Side-chain swaps in a nanobody against a mycobacterial beta-lactamase-related protein

The target is a beta-lactamase-related domain-containing protein from Mycobacteriaceae, possibly a single domain of it.

Target sequence: MPGDPTATVWASTFVPAKSPIPGYGQDGYSVAWVDTPDGRLQVLVLGPRPEPGTVGRVVEKTLGDIATVVFEGDPT

Starting nanobody, numbered sequentially along the chain: QVQLVESGGGLVQAGGSLRLSCAASRSSDGIILMGWYRQAPGKQRELVADIFNVGKTIYADSVKGRFTIARDNAKNTAYLQMNSLKPEDTAVYYCNAFDILGERPNLWGQGTQVTVSS

Folding the sequences together gives this model.
């Protein structure tokens, strides 16, 4: 569904290594596999590693100089 | 545009082995994950194995101890060694890459049939 950013975390992991994106995840970063209406996507995570089942959104953000899609959990 | 070139697969008897390969068509420092998913008829596509550019690996419980994923960053190529194959492993295996610097970060290969006869 184009335009619907809703996503549910299927799985996630923390990578304790410097990300290739300057200014993001320099002490580690999380990756999530999220389910969306258009299918399962791999995305970077903005914020702490989300547990499976966490509901949130896939949104476009600029990390360093790179525009990319990230998972951002809903406020609790 | 990065493309994934898959090779390997085929028909093998139970207990046998196969090795899958997946090469990215060009270098990208942003390909942080490469791996395989599989889809059997009538089932949803499921993760089999993933490997990060930094070497961390993830395996589905159903393949742990039998499958090994490895990656050659210089060649932008991942390998899936599948040992002790079972009929339940029969599926189309899809290479997947996560290129966080790419315009389309989730990349998929065309799929490779693996058939394990009993």
């Amino acid at each position: 569904m184009p335009g619907d950013p809703t996503a549910t975390v299927w799985a996630s992991t923390f990578v304790p290594a410097k990300s290739p994106i300057p200014g993001y995840g320099q002490d580690g970063y999380s990756v999530a596999w999220v389910d969306t209406p258009d299918g399962r996507l791999q995305v970077l995570v903005l914020g702490p590693r989300p547990e499976p089942g966490t509901v949130g959104r896939v949104v476009e953000k600029t990390l360093g100089d790179i525009a990319t899609v990230v998972f951002e959990g809903d406020p609790t | 545009q990065v493309q994934l070139v898959e090779s390997g697969g085929g028909l093998v008897q139970a207990g046998g082995s196969l090795r899958l390969s997946c090469a990215a068509s060009r270098s990208s420092d942003g390909i942080i994950l490469m791996g395989w998913y599989r889809q059997a008829p009538g089932k949803q596509r499921e993760l089999v194995a993933d490997i990060f550019n930094v070497g961390k690996t993830i395996y589905a419980d159903s393949v742990k101890g039998r499958f090994t994923i490895a990656r050659d960053n210089a060649k932008n190529t991942a390998y899936l060694q599948m040992n002790s194959l079972k009929p339940e492993d029969t599926a189309v295996y899809y290479c997947n890459a996560f290129d966080i610097l790419g315009e389309r970060p989730n990349l998929w290969g065309q799929g490779t049939q693996v058939t394990v006869s009993s």

All structures, and all verdicts on whether a swap helps binding, hurts it or leaves it alone, come from computation rather than measurement.

The first variant is Val54→Met + Phe98→Ile. In the nanobody, Val54 of CDR2 only grazes target Val15 and Ala17, while Phe98 of CDR3 rests on target Gln42, Val43 and Leu44. The variant ranks far worse than the starting design, which remains the incumbent. No reliable complex emerges. Losing the broad aromatic ring is a plausible cause, but the two swaps cannot be separated.

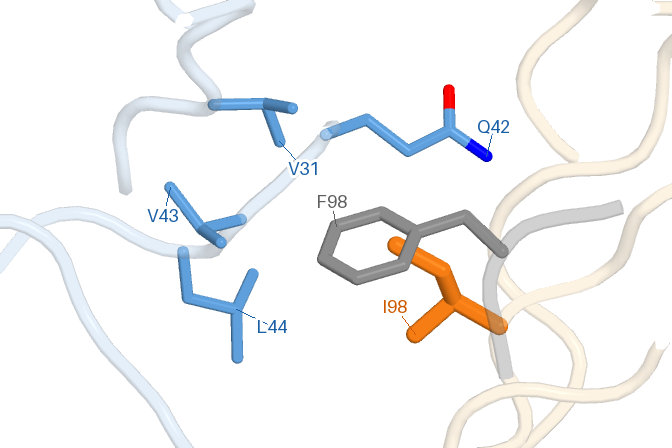
Phe98→Ile beside target Val31, Gln42, Val43 and Leu44, with the old side chain gray, the new one orange and target residues blue. Here and below, any dashes link polar atoms that lie close in one sampled model; the discussion ignores those that don't recur across predictions.

Lys56→Asn replaces a CDR2 residue that hydrogen-bonds to target Thr13 and the backbone of Phe14. This variant is predicted to bind more weakly. Its placement is uncertain, perhaps because asparagine is too short to reach lysine's partners.

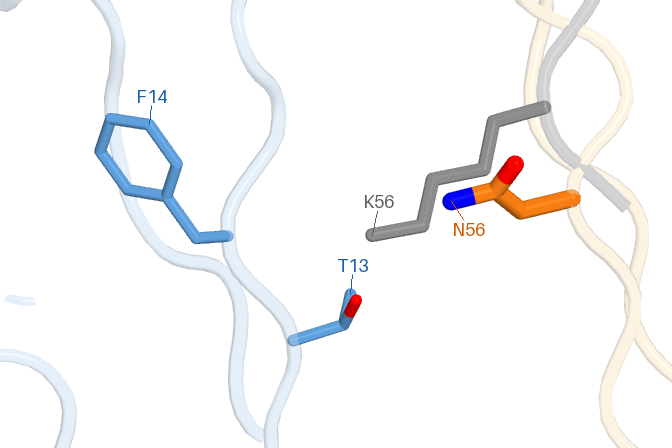
Lys56→Asn near target Thr13 and Phe14.

Phe52→Ile removes a CDR2 ring lying against target Thr13, Val15 and Val31. The ranking is essentially unchanged, and the incumbent stays. Isoleucine keeps target Thr13 and Val15 but loses Val31. Gains elsewhere, including a hydrogen bond from binder Asp50 to target Gln42, may offset the contacts that disappear.

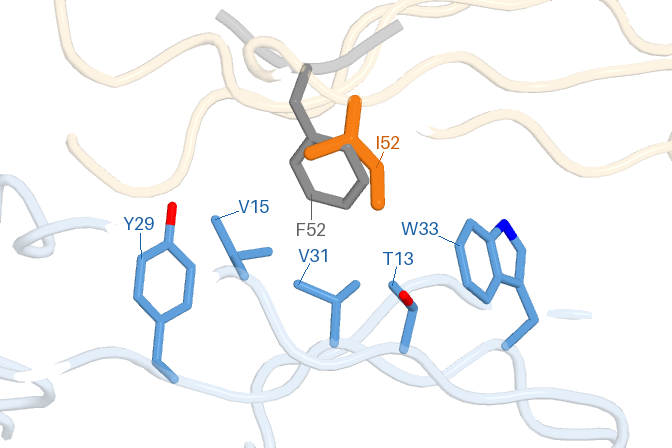
Phe52→Ile with target Thr13, Val15, Tyr29, Val31 and Trp33.

Phe52→Ala cuts the same side chain back to a methyl group, and it underperforms in silico. Alanine makes no lasting contact, and binder Lys56 loses its bond to target Thr13, among other losses. The site appears to need some hydrophobic bulk.

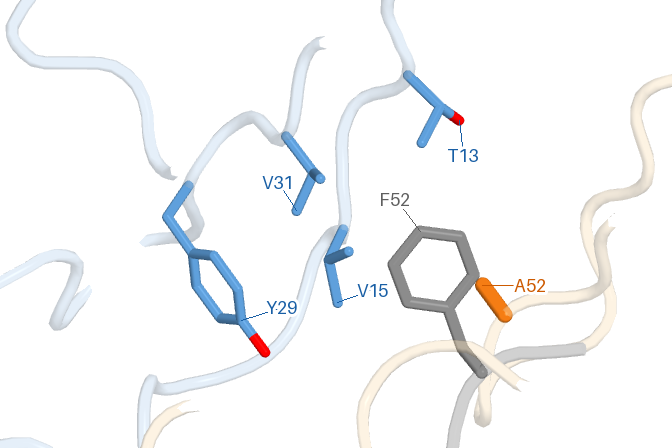
Phe52→Ala with target Thr13, Val15, Tyr29 and Val31.

In CDR1, Leu33→Phe enlarges a residue that leans on the target's Trp33. The swap is predicted to destabilize the complex. The model settles on no clear arrangement, and a rigid ring may simply not fit beside that tryptophan.

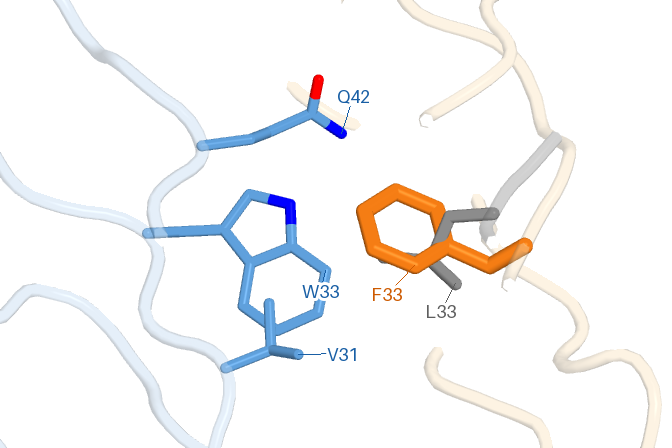
Leu33→Phe near target Val31, Trp33 and Gln42.

Ile32→Val + Leu101→Met alters two loops. CDR1's Ile32 touches target Pro20 and Tyr29, and CDR3's Leu101 touches target Ile66. The pair ranks worse and yields no dependable geometry. Both swaps preserve hydrophobicity, so shape may matter at one or both sites.

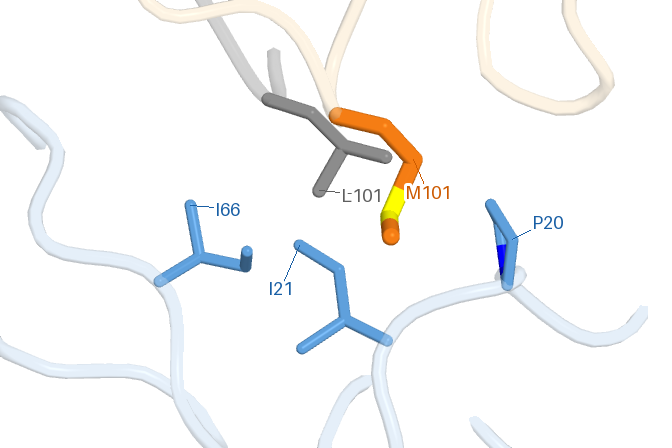
Leu101→Met near target Pro20, Ile21 and Ile66.

Leu33→Trp puts a still larger ring in place of the leucine that meets target Trp33. Predicted binding is weaker. As with phenylalanine, the nanobody cannot be placed with confidence, which is consistent with crowding.

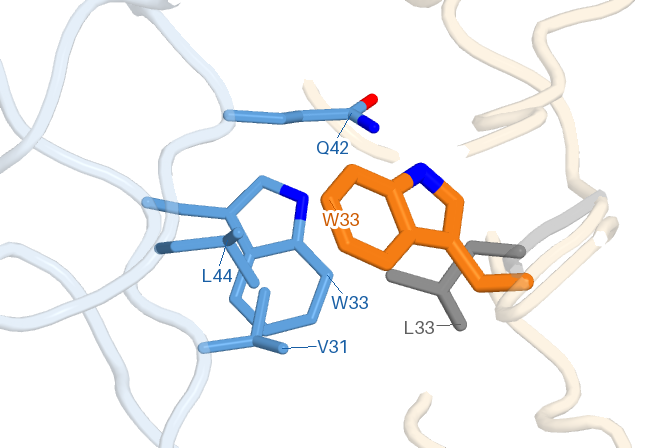
Leu33→Trp near target Val31, Trp33, Gln42 and Leu44.

Phe98→His changes only the ring covering target Gln42, Val43 and Leu44. It underperforms the incumbent in silico, and no convincing binding mode is found. The smaller, more polar imidazole probably suits this largely nonpolar patch less well.

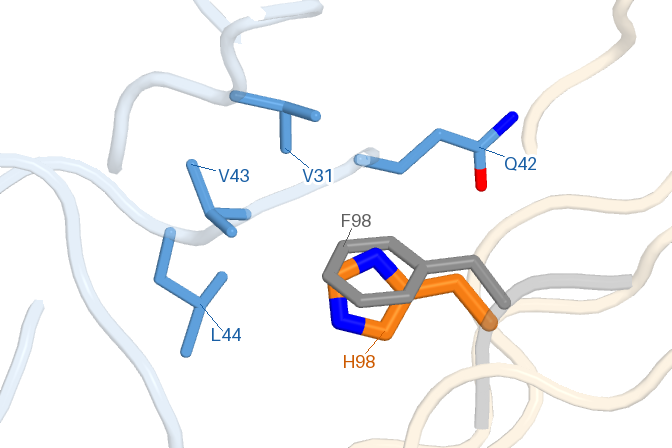
Phe98→His near target Val31, Gln42, Val43 and Leu44.

Ile100→Val trims one carbon from a CDR3 residue nestled against target Pro20, Ile21 and Leu44. The variant is predicted to bind more tightly and becomes the incumbent. Valine keeps the same partners, so the contacts do not explain the gain, although a smaller branched side chain may sit more comfortably.

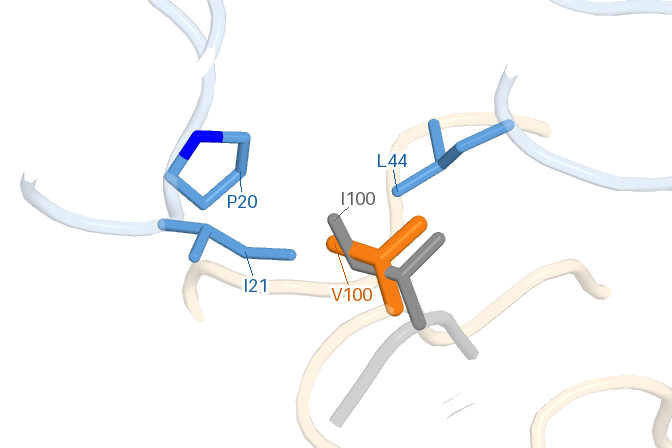
Ile100→Val against target Pro20, Ile21 and Leu44.

With Val100 carried forward, Phe52→Leu replaces a ring that now touches target Trp33 as well as Thr13, Val15 and Val31. The variant ranks about level and is not adopted. Leucine retains only target Val15, but binder Leu33 and Asp50 engage target Gln42 and binder Val54 meets target Val15, possibly compensating for this and other losses.

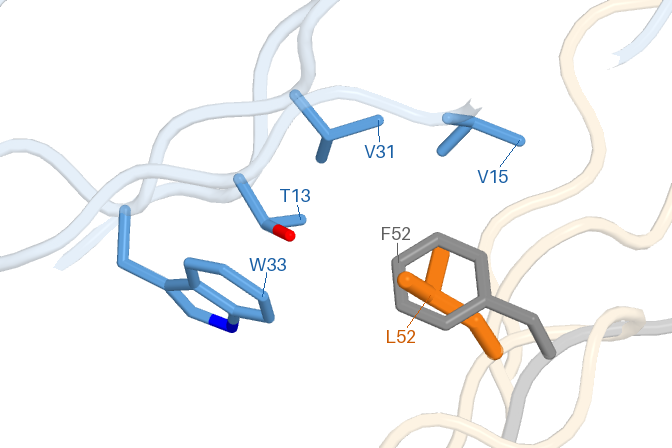
Phe52→Leu with target Thr13, Val15, Val31 and Trp33.

Phe52→Ile is then tested against those same partners in the Val100 design. Here it ranks worse. Isoleucine holds target Thr13 and Val15 but not Val31 or Trp33, and binder Tyr37 and Asn106 each give up a hydrogen bond. Leucine loses those bonds too, so they do not account for the difference. The effect of this swap evidently depends on the surrounding sequence.

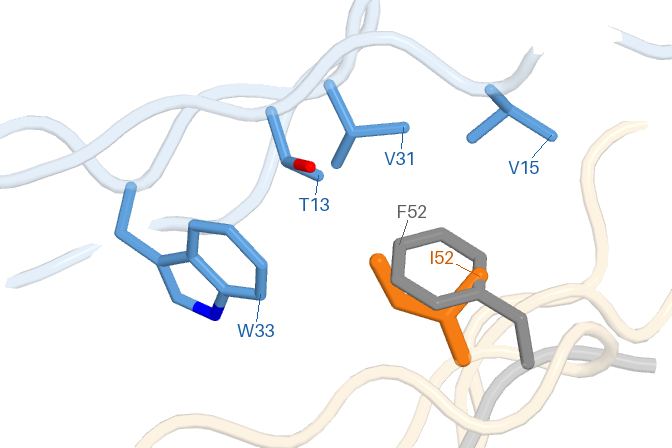
Phe52→Ile in the Val100 design, with target Thr13, Val15, Val31 and Trp33.

Leu33→Phe + Phe98→Trp enlarges both the residue on target Trp33 and the one spanning target Val31, Gln42, Val43 and Leu44. The modelled complex is greatly destabilized and has no well-defined arrangement. Crowding is a reasonable guess, though either swap could be responsible.

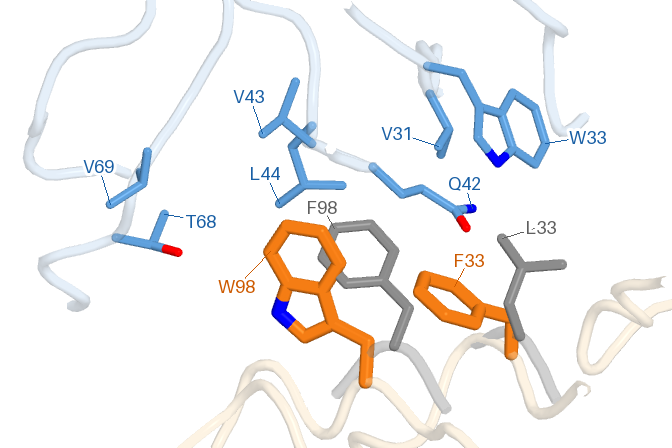
Leu33→Phe + Phe98→Trp amid target Val31, Trp33, Gln42, Val43, Leu44, Thr68 and Val69.

Leu33→Phe alone, again replacing the leucine on target Trp33, separates out one of those swaps. It ranks far worse than the Val100 incumbent, once more without a trustworthy structure. This swap suffices for a large loss, so the preceding pair says little about tryptophan at binder position 98.

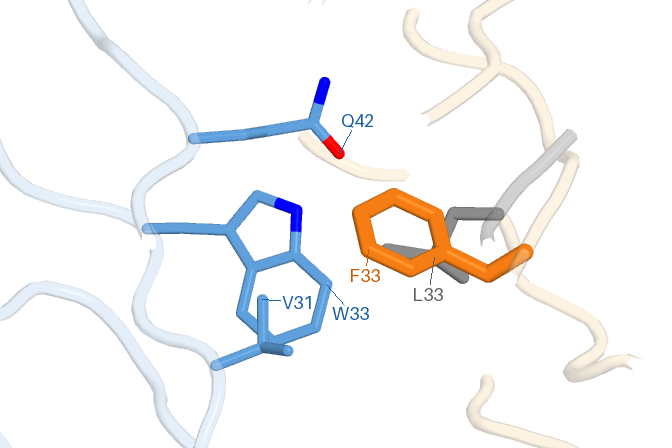
Leu33→Phe in the Val100 design, near target Val31, Trp33 and Gln42.

Asn106→His changes a CDR3 residue that hydrogen-bonds to both the backbone and side chain of target Gln42. The variant outperforms the incumbent in silico and replaces it. Histidine keeps the backbone bond and lays its ring against target Leu41 and Gln42, while binder Asp50 gains a bond to that glutamine. A side chain that can both bond and pack likely suits this stretch of strand.

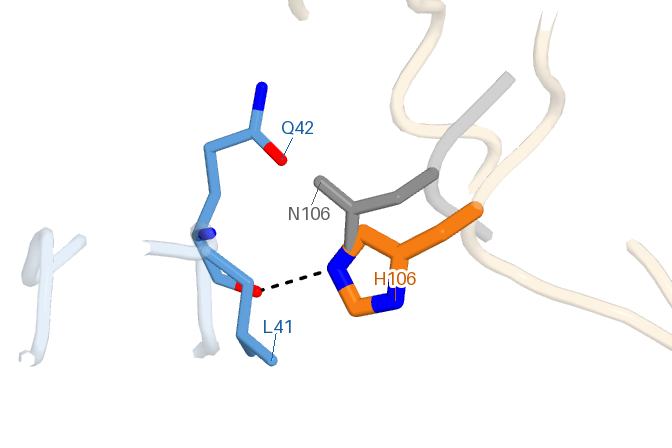
Asn106→His beside target Leu41 and Gln42.

Leu33→Ile + Phe52→Leu is built on the design carrying Val100 and His106. Binder Leu33 contacts target Trp33 and Gln42, and Phe52 covers target Thr13, Val15, Val31 and Trp33. Together the swaps are predicted to stabilize the complex, and both are kept. Ile33 retains only target Gln42, and Leu52 only target Trp33. However, binder Tyr37 now bonds to the backbone of target Arg40, binder Lys56 bonds to that of target Phe14, and binder Val54 meets target Val15. Slimmer residues may let their neighbors settle closer, but neither swap is tested alone in this background.

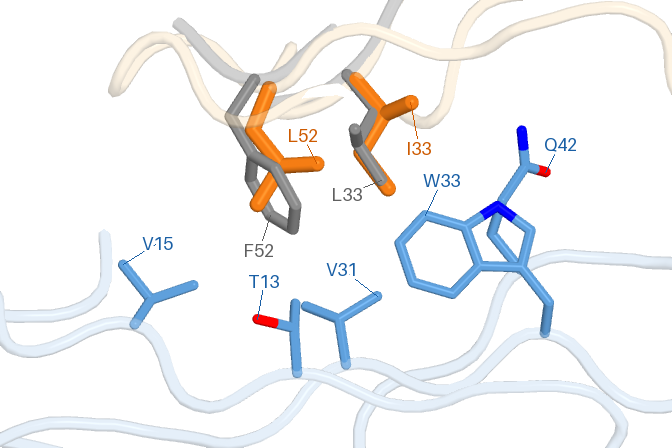
Leu33→Ile + Phe52→Leu with target Thr13, Val15, Val31, Trp33 and Gln42.

Val54→Tyr + Phe98→Lys replaces the valine on target Val15 and the ring on target Gln42, Val43 and Leu44. The variant is predicted to bind much more weakly. Tyrosine adds contact with target Ala17, and lysine bonds to the backbone of target Gln42 but abandons Val43 and Leu44. Binder Lys56 loses its hydrogen bonds, and Leu101 leaves target Ile66. A charge in place of nonpolar packing is probably costly, though the tyrosine may share the blame.

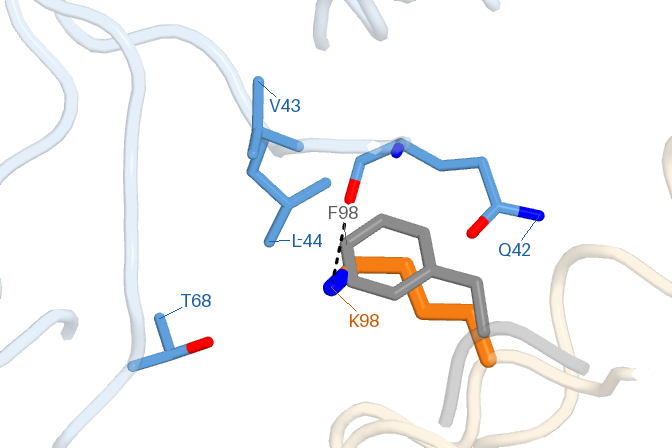
Phe98→Lys near target Gln42, Val43, Leu44 and Thr68.

Leu52→Met gives a flexible chain to the CDR2 position now touching target Trp33. Predicted binding holds roughly steady, so leucine stays. Methionine reaches target Thr13, Val15 and Val31 instead, and binder Ile33 picks up target Trp33, while binder Ile32 loses target Tyr29. These look like comparable ways of filling the site.

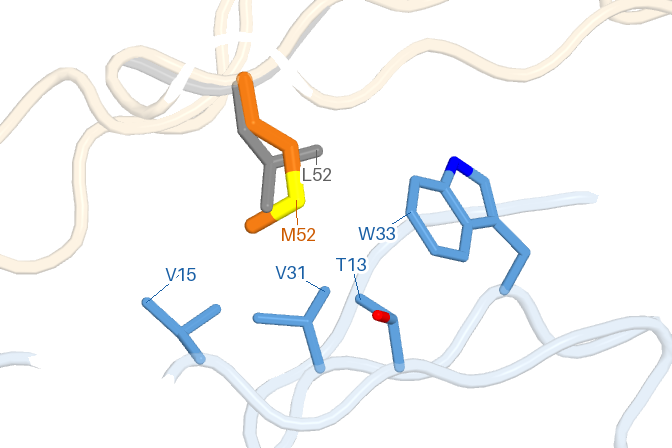
Leu52→Met with target Thr13, Val15, Val31 and Trp33.

Val100→Glu + Leu101→Ile changes adjacent CDR3 residues that both touch target Pro20 and Ile21, with Val100 also on target Leu44 and Leu101 on target Ile66. The variant ranks far worse. Glutamate keeps only target Leu44, and isoleucine only target Pro20. A carboxylate is likely unwelcome in this hydrophobic cluster, although the altered branching next door may contribute.

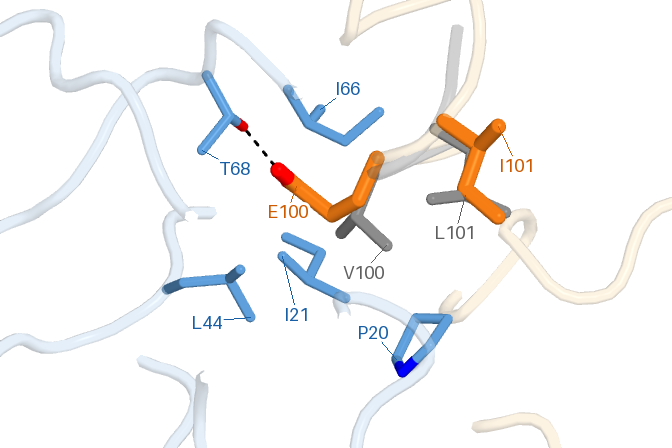
Val100→Glu + Leu101→Ile near target Pro20, Ile21, Leu44, Ile66 and Thr68.

The best design overall carries Leu33→Ile + Phe52→Leu + Ile100→Val + Asn106→His. It ranks far better than the starting nanobody, and its interface is predicted with confidence.

Final sequence: QVQLVESGGGLVQAGGSLRLSCAASRSSDGIIIMGWYRQAPGKQRELVADILNVGKTIYADSVKGRFTIARDNAKNTAYLQMNSLKPEDTAVYYCNAFDVLGERPHLWGQGTQVTVSS

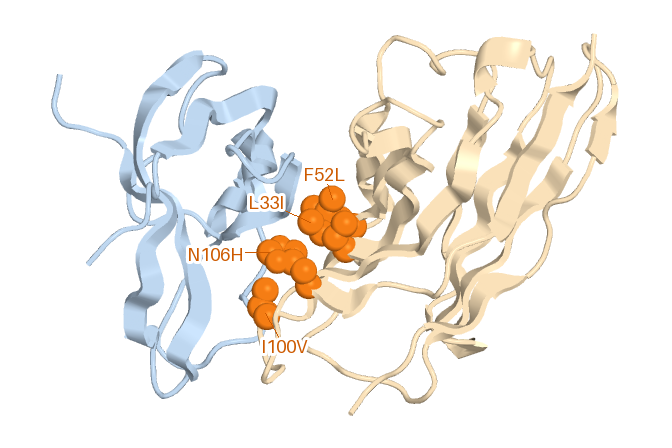
The final complex, with the target pale blue, the nanobody pale orange and the side chains that differ from the start as orange spheres.

For this target, the predictions favor a hydrophobic CDR3, with Phe98 over target Gln42, Val43 and Leu44, a compact Val100 against target Pro20, Ile21 and Leu44, and Leu101 reaching target Ile66. They favor aliphatic residues in CDR1, with Ile32 on target Pro20 and Tyr29 and leucine or isoleucine at binder position 33. Binder position 52 needs moderate nonpolar bulk, which leucine, methionine or phenylalanine can supply. Framework Leu47 and CDR2 Ile58, never varied here, cover target Trp10 and Trp33.

Polar groups are favored where they have partners. Binder Asp50, Asn96 and His106 bond to target Gln42, with the histidine also packing on target Leu41, and the long Lys56 reaches target Thr13 and the Phe14 backbone. On the binder, the predictions argue against aromatic rings at position 33, alanine at 52, asparagine at 56 and histidine at 98. Charges at 98 and 100 also look unfavorable, although that evidence comes only from paired swaps.